# Mutating a minibinder against a sigma-24 subunit

The target is the RNA polymerase sigma-24 subunit, ECF subfamily, from Cytophagales.

Target sequence: MSSAPEFINLIRQHQKIIHKVCHLYIDNPTDREDLFQEILLNAWKSWPMFRNDARFTTWLYQVALNTAISYFRKEKKKPVQQILDGELALADAPDDDSEQQFRAMYLAIADLNKIDKAVIMLYLEQYDYKTIGQMLGMTDNNVAVRMNRIKTFLKEAVKKHL

Starting binder sequence: DDDDDDDEEEERRDKLIFLAGTMLLVFPDENVQAALAKALKAAKSGDNEAAIEYFIMGLKAYNKYDEENQ

Folding the sequences together gives this model.
């Protein structure tokens, strides 16, 4: 069995990955803490299977994102995506068109489905399509199709507020 | 003062990084890209207010580009 002290040290070094995933999927602090703990549990359960074939950070992204995707299958309706979080939604006083466009794009990106959000996060972390597909259990062609669909969807969302 | 609010500030930073990066993905136009790259850089450095301003500049650059393509 892999050593518990090694796991704890690596989690301490890289737990920002878990926070990033939680922040991407959940705005409610209580639900976010629950997801954080579920990611930690799943990472610990999977730790004996971890091989040094991949970087720890790649493995942790894979565990965290797949946990977060499964978390939403527990019948949570979009409790937080529609709120926008108080910071942006409460920018409420006189708006110019640019601030409305910003809010509209924020909402459109928040409305991306959970798998598309994971694809984007991994792309932004510089993973190529093949690796993204391996981490999420899809082909690199499926990743490419999703990326094209996301681009089209977001371009249309921006046009609605021009 | 900001140590007690680290999670909220990190949440805003992570969301702004995601927003700016996603917009870079969507809008290949050179002027839009320049503004959004600044937004991403500001968000990564923790300057959330600057990141929002550069993001809005990116949207304004796109609006001007789109006017010319009508």
């Amino acid at each position: 069995m892999s050593s518990a002290p090694e796991f704890i040290n690596l989690i301490r070094q890289h737990q920002k990955i878990i926070h990033k995933v939680c922040h991407l999927y959940i705005d409610n602090p209580t639900d976010r803490e629950d997801l954080f703990q579920e990611i930690l549990l799943n990472a610990w359960k999977s730790w004996p299977m971890f091989r040094n074939d991949a970087r720890f950070t790649t493995w942790l992204y894979q565990v965290a994102l797949n946990t977060a995707i499964s978390y939403f299958r527990k019948e949570k309706k979009k409790p937080v995506q529609q709120i926008l979080d108080g910071e942006l939604a409460l920018a409420d006083a006189p708006d110019d068109d640019s601030e409305q466009q910003f809010r509209a794009m924020y909402l459109a990106i928040a409305d991306l489905n959970k798998i598309d959000k994971a694809v984007i996060m991994l792309y932004l972390e510089q993973y190529d399509y093949k690796t993204i597909g391996q981490m999420l259990g899809m082909t690199d062609n499926n990743v490419a199709v999703r990326m094209n669909r996301i681009k089209t969807f977001l371009k249309e969302a921006v046009k609605k507020h021009l | 003062d900001d140590d007690d609010d680290d999670d909220e500030e990190e949440e805003r930073r992570d969301k702004l990084i995601f927003l700016a990066g996603t917009m870079l993905l969507v809008f290949p136009d050179e002027n839009v890209q320049a503004a959004l790259a600044k937004a991403l850089k500001a968000a990564k450095s923790g300057d959330n207010e600057a990141a929002i301003e550069y993001f809005i500049m990116g949207l304004k650059a796109y609006n001007k580009y789109d006017e010319e393509n009508q």

All structures and binding outcomes described here are computed, not measured.

## 1. I56->K

Binder I56, on helix 3, only grazes target S98. With I56->K, the variant is predicted to bind more strongly than the starting design, and it becomes the current lead. The lysine lies against target S98 and E99 and forms a salt bridge with E99, so the gain probably comes from offering that acidic side chain a complementary charge.

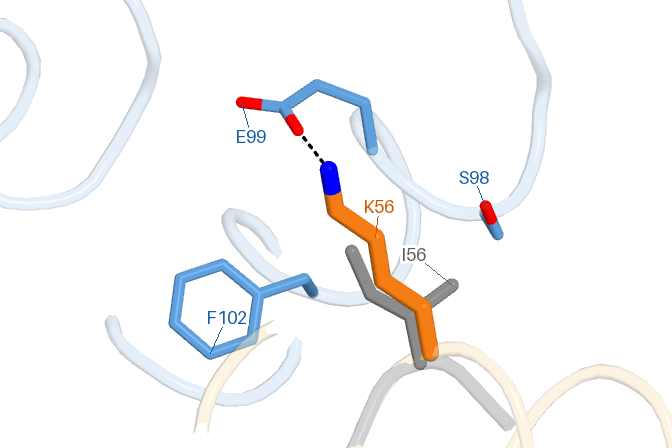
I56->K beside target S98, E99 and F102, with the old side chain gray, the new one orange and target residues blue. Throughout, dashed lines are the polar contacts of just the one model drawn; only those that persist from model to model count as bonds in the text.

## 2. F27->L

Binder F27 sits in the loop after helix 1, resting on target V158. Judged against the current lead, the F27->L variant's modelled hold is looser. Leucine finds no lasting contact, and binder K56 and K60 lose their packing against target E99 and S98. A smaller hydrophobic side chain apparently cannot match the ring's reach.

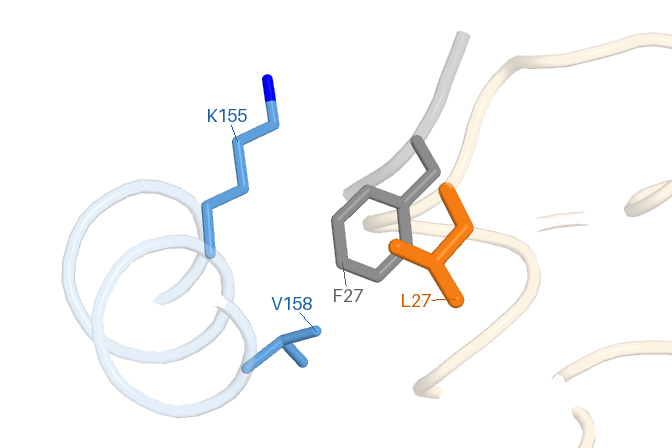
F27->L near target K155 and V158.

## 3. G21->T and F27->S

Binder G21, on helix 1, just brushes target L124, while binder F27 meets target V158. With G21->T and F27->S together, predicted binding suffers badly. No reliable bound arrangement emerges, so there are no new contacts to inspect. Threonine may crowd a close approach and serine gives up the ring's packing, but their effects cannot be separated.

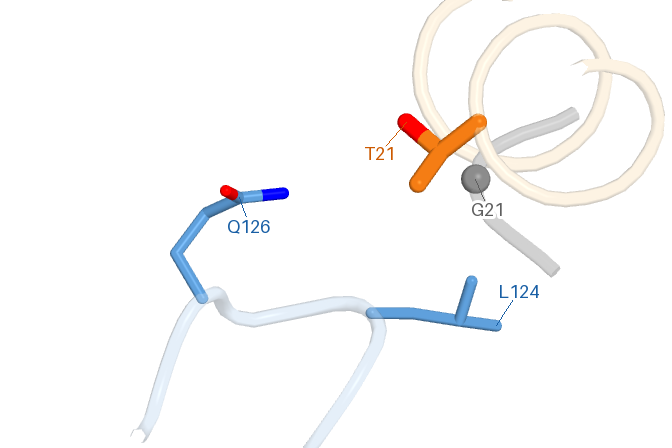
G21->T near target L124 and Q126.

## 4. R12->T and F18->N

On the binder's first helix, R12 has no persistent partner in the current lead, whereas F18 nestles among target L24, I109, K117, I120 and M121. R12->T with F18->N is expected to make a far looser binder. The variant cannot be placed on the target with confidence. The likelier cause is putting a small polar amide into a largely hydrophobic pocket, though neither mutation is tested alone.

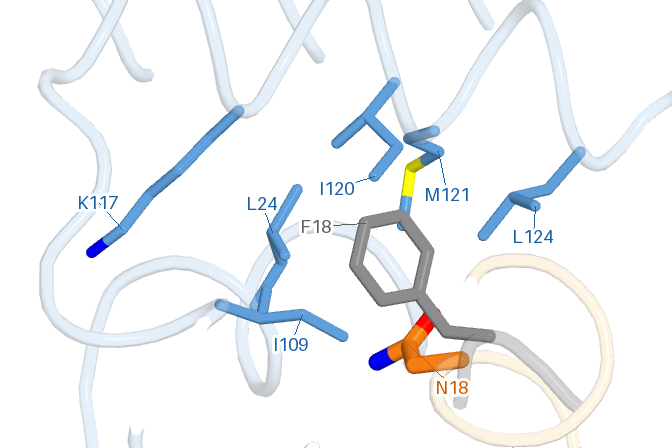
F18->N among target L24, I109, K117, I120, M121 and L124.

## 5. E11->H

Binder E11, on helix 1, touches target H23 and forms a salt bridge with target R32, but also sits near the like charge of target D27. Under E11->H, the modelled interface becomes stronger, and the mutation is kept.

Histidine packs against these same target residues and hydrogen-bonds to D27, R32 and the H23 backbone. Binder E8 picks up a salt bridge to target R32, and binder F27 reaches target M105. A neutral side chain that can both donate and accept hydrogen bonds plausibly suits this mixed-charge patch better than a carboxylate.

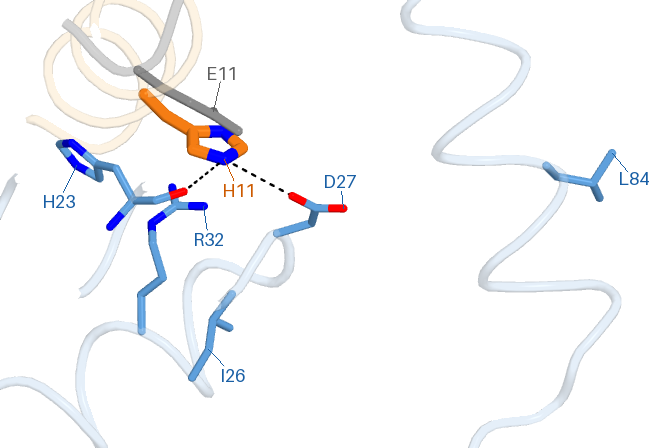
E11->H beside target H23, D27 and R32.

## 6. D7->Q and F18->I

Binder D7, early in helix 1, hydrogen-bonds to target H23 and pairs with target R32; binder F18 fills its hydrophobic pocket. The variant carrying D7->Q and F18->I is predicted to bind less strongly than the current lead. Glutamine keeps no stable contact, and isoleucine only skims target L24, I109, M121 and L124. Either the lost polar interactions or the underfilled pocket could account for the decline.

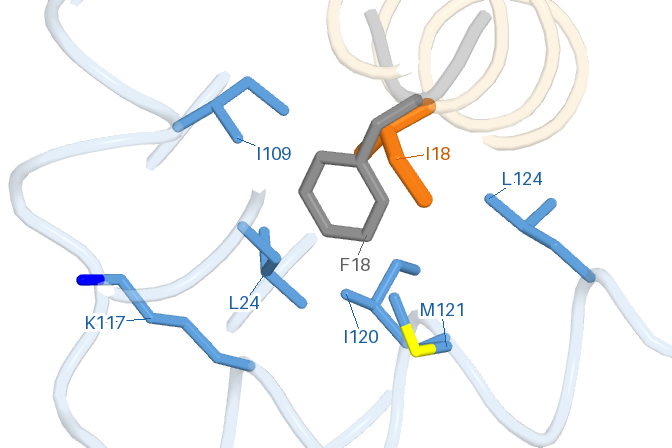
F18->I among target L24, I109, M121 and L124.

## 7. L19->I and L25->K

Along helix 1, binder L19 contacts target F102, M105, Y106 and I109, and binder L25 contacts target Y123, M147 and K151. Against the current lead, the computed hold with L19->I and L25->K is much looser. No convincing complex forms. Lysine would bring positive charge into a partly hydrophobic site beside target K151, and isoleucine's branching may also fit poorly.

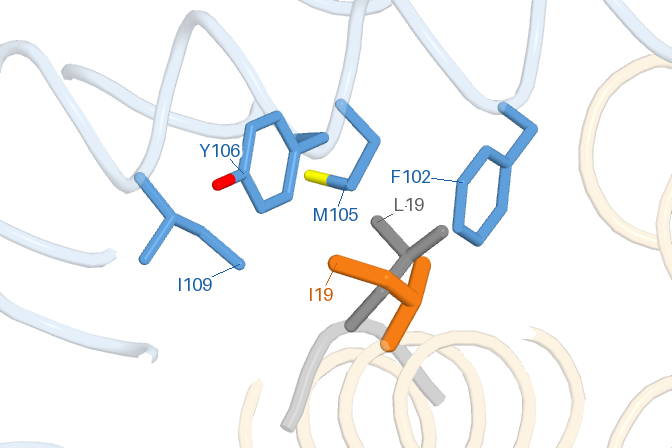
L19->I against target F102, M105, Y106 and I109.

## 8. E10->M and D14->Y

Binder E10 makes glancing contact with target H23, and binder D14, a turn further along helix 1, hydrogen-bonds to it. With E10->M and D14->Y, predicted binding improves, and both join the current lead.

Methionine settles against target H23, and tyrosine lies across target K20 and H23. Binder H11 trades its hydrogen bond to the target H23 backbone for one to the side chain, while binder D7 loses its own. Broader packing seems to serve this patch better than acidic groups do, although the credit belongs to the pair.

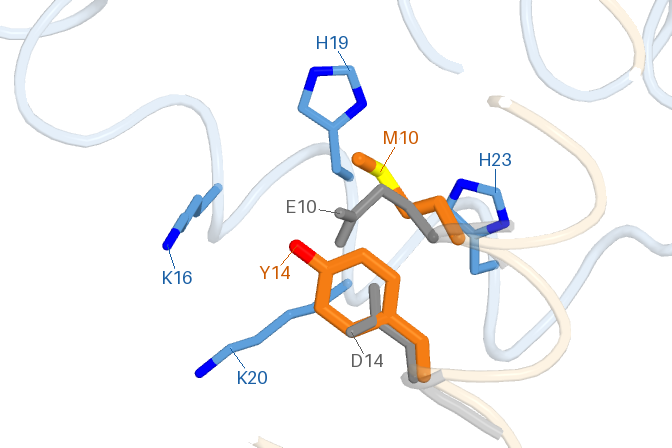
D14->Y and E10->M beside target K16, H19, K20 and H23.

## 9. T22->Y and F27->D

Binder T22, on helix 1, touches target I109 and I120, and binder F27 now spans target M105 and V158. T22->Y with F27->D is predicted to make a much looser binder. Its position on the target is left uncertain. Replacing a ring with a carboxylate beside nonpolar residues is probably costly, and the bulkier tyrosine may contribute.

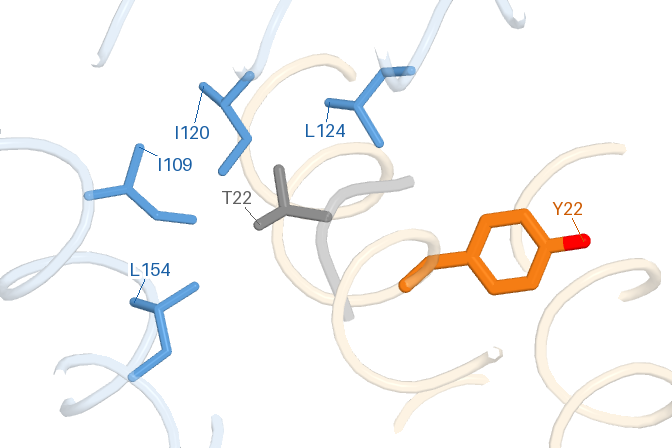
T22->Y near target I109, I120, L124 and L154.

## 10. T22->W

Here binder T22, against target I109 and I120, is changed alone. Under T22->W, the modelled interface becomes neither appreciably stronger nor weaker, and threonine stays. Tryptophan keeps those contacts and extends to target L112, I150, F153 and L154, but binder F18 loses target L124 and binder F27 loses target M105. The gains and losses may cancel. Since a large ring fits here, F27->D looks the likelier culprit in the previous variant.

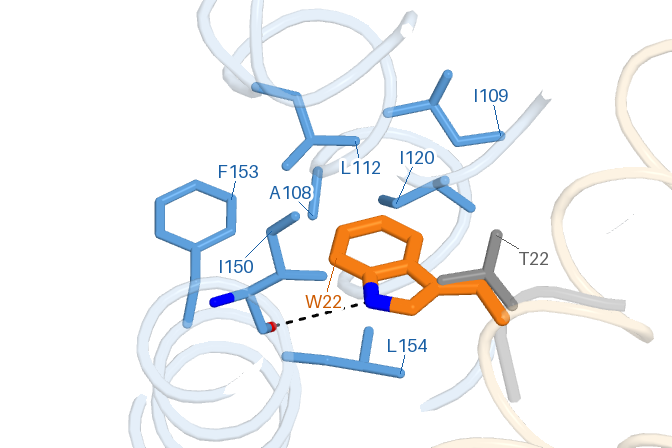
T22->W among target I109, L112, I120, I150, F153 and L154.

## 11. M23->F

Binder M23, late in helix 1, leans on target M105. The M23->F variant is computed to bind less strongly than the current lead. Yet the ring touches target I109, L154 and V158 as well as M105. Binder R12 and K56 lose packing against target E87 and S98, but the contacts do not clearly explain the result. Flexible methionine may simply fit with less strain.

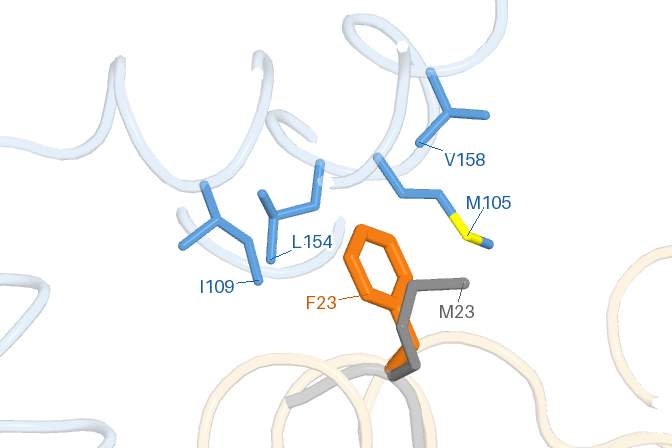
M23->F against target M105, I109, L154 and V158.

## 12. V26->E

Binder V26 ends helix 1, tucked against target K151, L154 and K155. Compared with the current lead, the V26->E variant's predicted hold is far looser. Glutamate does form a salt bridge with target K155, but loses target L154, while binder L25 and F27 lose target K151 and M105. Despite the flanking lysines, the site appears to favor nonpolar packing, and an ion pair may not repay the cost of stripping water from the carboxylate.

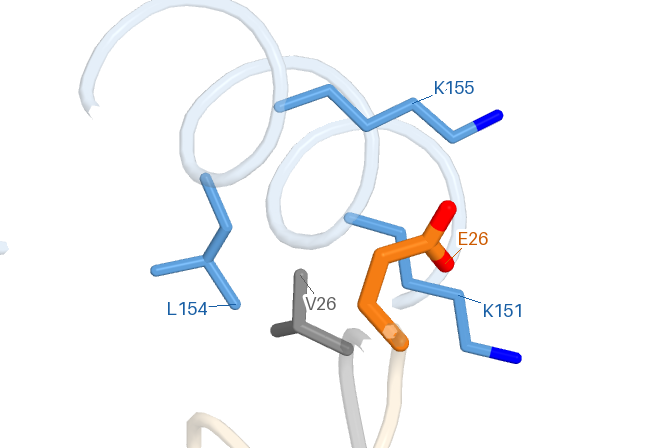
V26->E beside target K151, L154 and K155.

## 13. M23->K

Binder M23, the neighbor of target M105, now takes a similarly long but charged side chain. With M23->K, predicted binding suffers severely. No dependable placement is found. The position probably lies in hydrophobic surroundings where a charge has no partner, so flexibility alone is not enough.

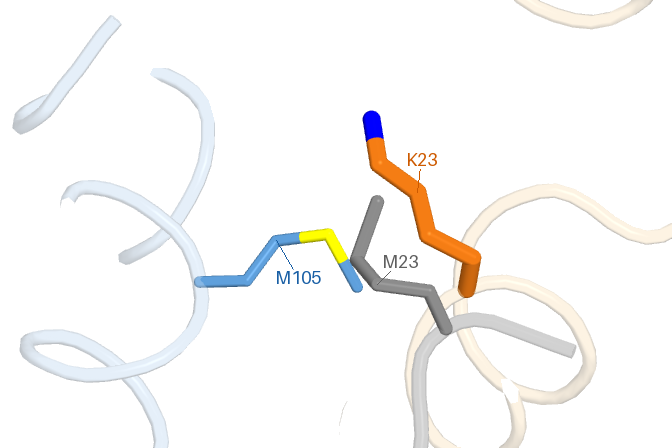
M23->K next to target M105.

## 14. I52->A and D66->W

On helix 3, binder I52 rests against target F102, and binder D66 lightly touches target K159 and L162. I52->A with D66->W is expected to give a looser binder than the current lead. Alanine gives up target F102 and merely brushes target L90, whereas tryptophan makes fuller contact with target K159 and L162. The lost packing plausibly outweighs that addition, though tryptophan could carry its own cost.

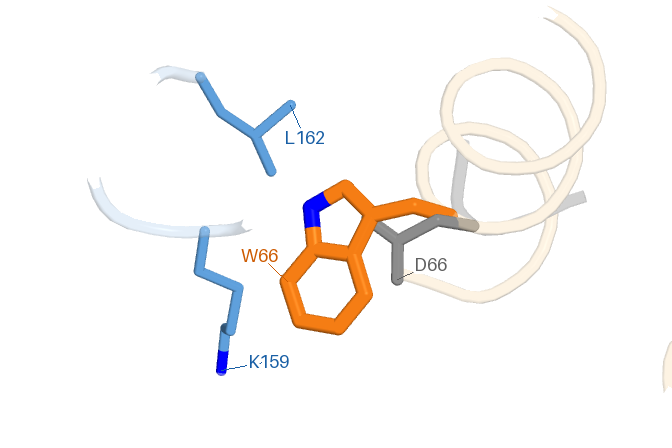
D66->W beside target K159 and L162.

## 15. H11->E and Y14->D

Binder H11 hydrogen-bonds to target H23, D27 and R32, and binder Y14 covers target K20 and H23. Under H11->E and Y14->D, which restore the starting residues, the computed interface becomes weaker.

Glutamate regains its salt bridge to target R32, along with its proximity to target D27. Aspartate still touches target K20 and hydrogen-bonds to target H23, but binder M10 loses its contact there. This fits the idea that adding acidic groups to this patch costs more than their polar bonds return.

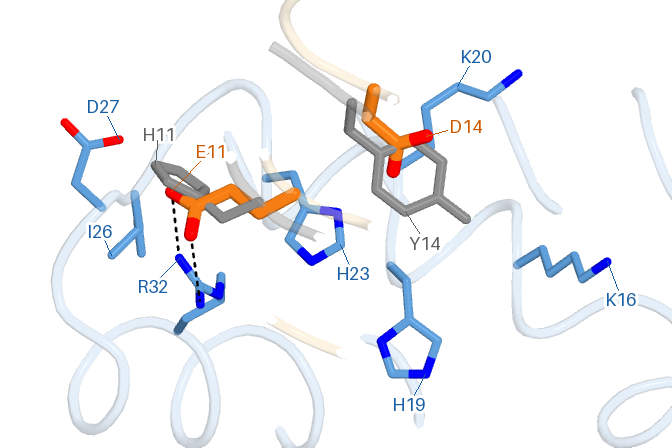
H11->E and Y14->D near target K20, H23, D27 and R32.

## 16. F55->M and D66->L

Binder F55, on helix 3, contacts target F102, while binder D66 scarcely reaches target K159 and L162. With F55->M and D66->L, the variant is predicted to bind more strongly than the current lead, and both are carried forward.

Methionine keeps the contact with target F102, which binder K56 now joins, and leucine lies along target K159. Methionine may let its neighbors settle more closely, and leucine suits both a helix and the aliphatic stem of a lysine. Either mutation could supply the gain.

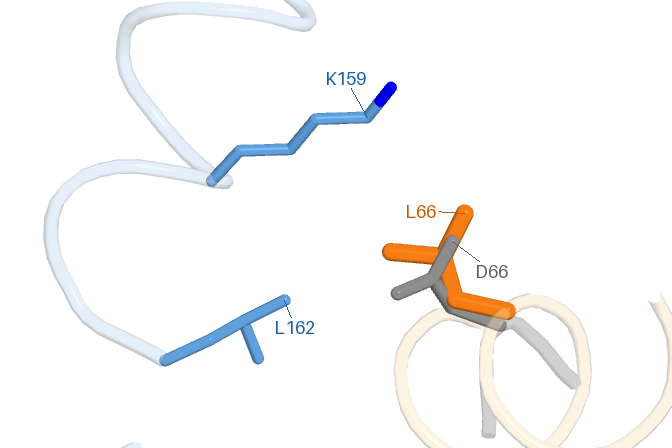
D66->L beside target K159 and L162.

## 17. F18->Y and L19->Q

Binder F18 occupies the pocket around target I120 and M121, and binder L19 meets target F102, M105, Y106 and I109. Judged against the current lead, the modelled hold with F18->Y and L19->Q is about the same, and neither is adopted. Both side chains preserve most of the packing, with tyrosine hydrogen-bonding to the backbone of target K117 and glutamine to that of target F102. Those bonds may just repay the cost of burying polar groups.

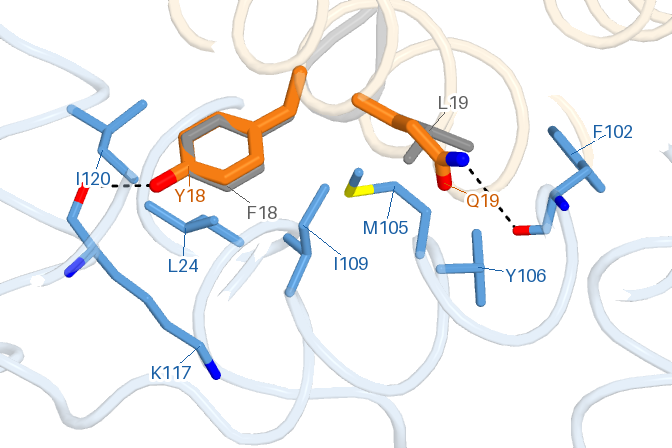
F18->Y and L19->Q among target L24, F102, M105, Y106, I109, K117 and I120.

## The final design and what the target favors

The best design is variant 16, which carries E10->M, E11->H, D14->Y, F55->M, I56->K and D66->L. It is predicted to bind far better than the start, with a confidently modelled interface.

Final binder sequence: DDDDDDDEEMHRRYKLIFLAGTMLLVFPDENVQAALAKALKAAKSGDNEAAIEYMKMGLKAYNKYLEENQ

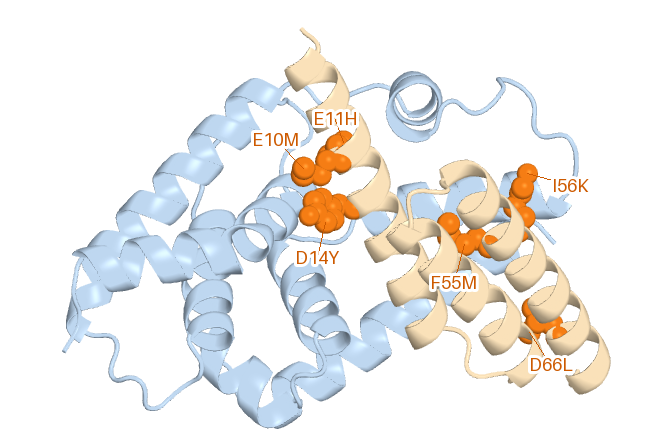
The final complex, with the target pale blue, the binder pale orange and side chains that differ from the start as orange spheres.

The predictions favor a largely hydrophobic core on binder helix 1 and the following loop. Position 18 does best with an aromatic ring in the pocket formed by target L24, I109, I120 and M121. Single mutations support keeping binder M23 against target M105, binder V26 against target L154, and the ring of binder F27 nearby. Binder L19, T22 and L25 complete this surface, with tryptophan tolerated at 22 and glutamine at 19 when paired with tyrosine at 18.

Around target H23, D27 and R32, the predictions favor a hydrogen-bonding histidine at binder position 11 and methionine with tyrosine at 10 and 14, leaving binder D7 and E8 to pair with target R32. On helix 3, they favor binder I52 and M55 against target F102, lysine at 56 opposite target E99, and leucine at 66 along target K159, though positions 52, 55 and 66 are tested only in pairs.

The changes to avoid are chiefly charges in the core and smaller replacements for its aromatic rings. Extra contact is no guarantee either: a larger ring at binder position 23 and a new salt bridge at 26 both come with weaker predicted binding.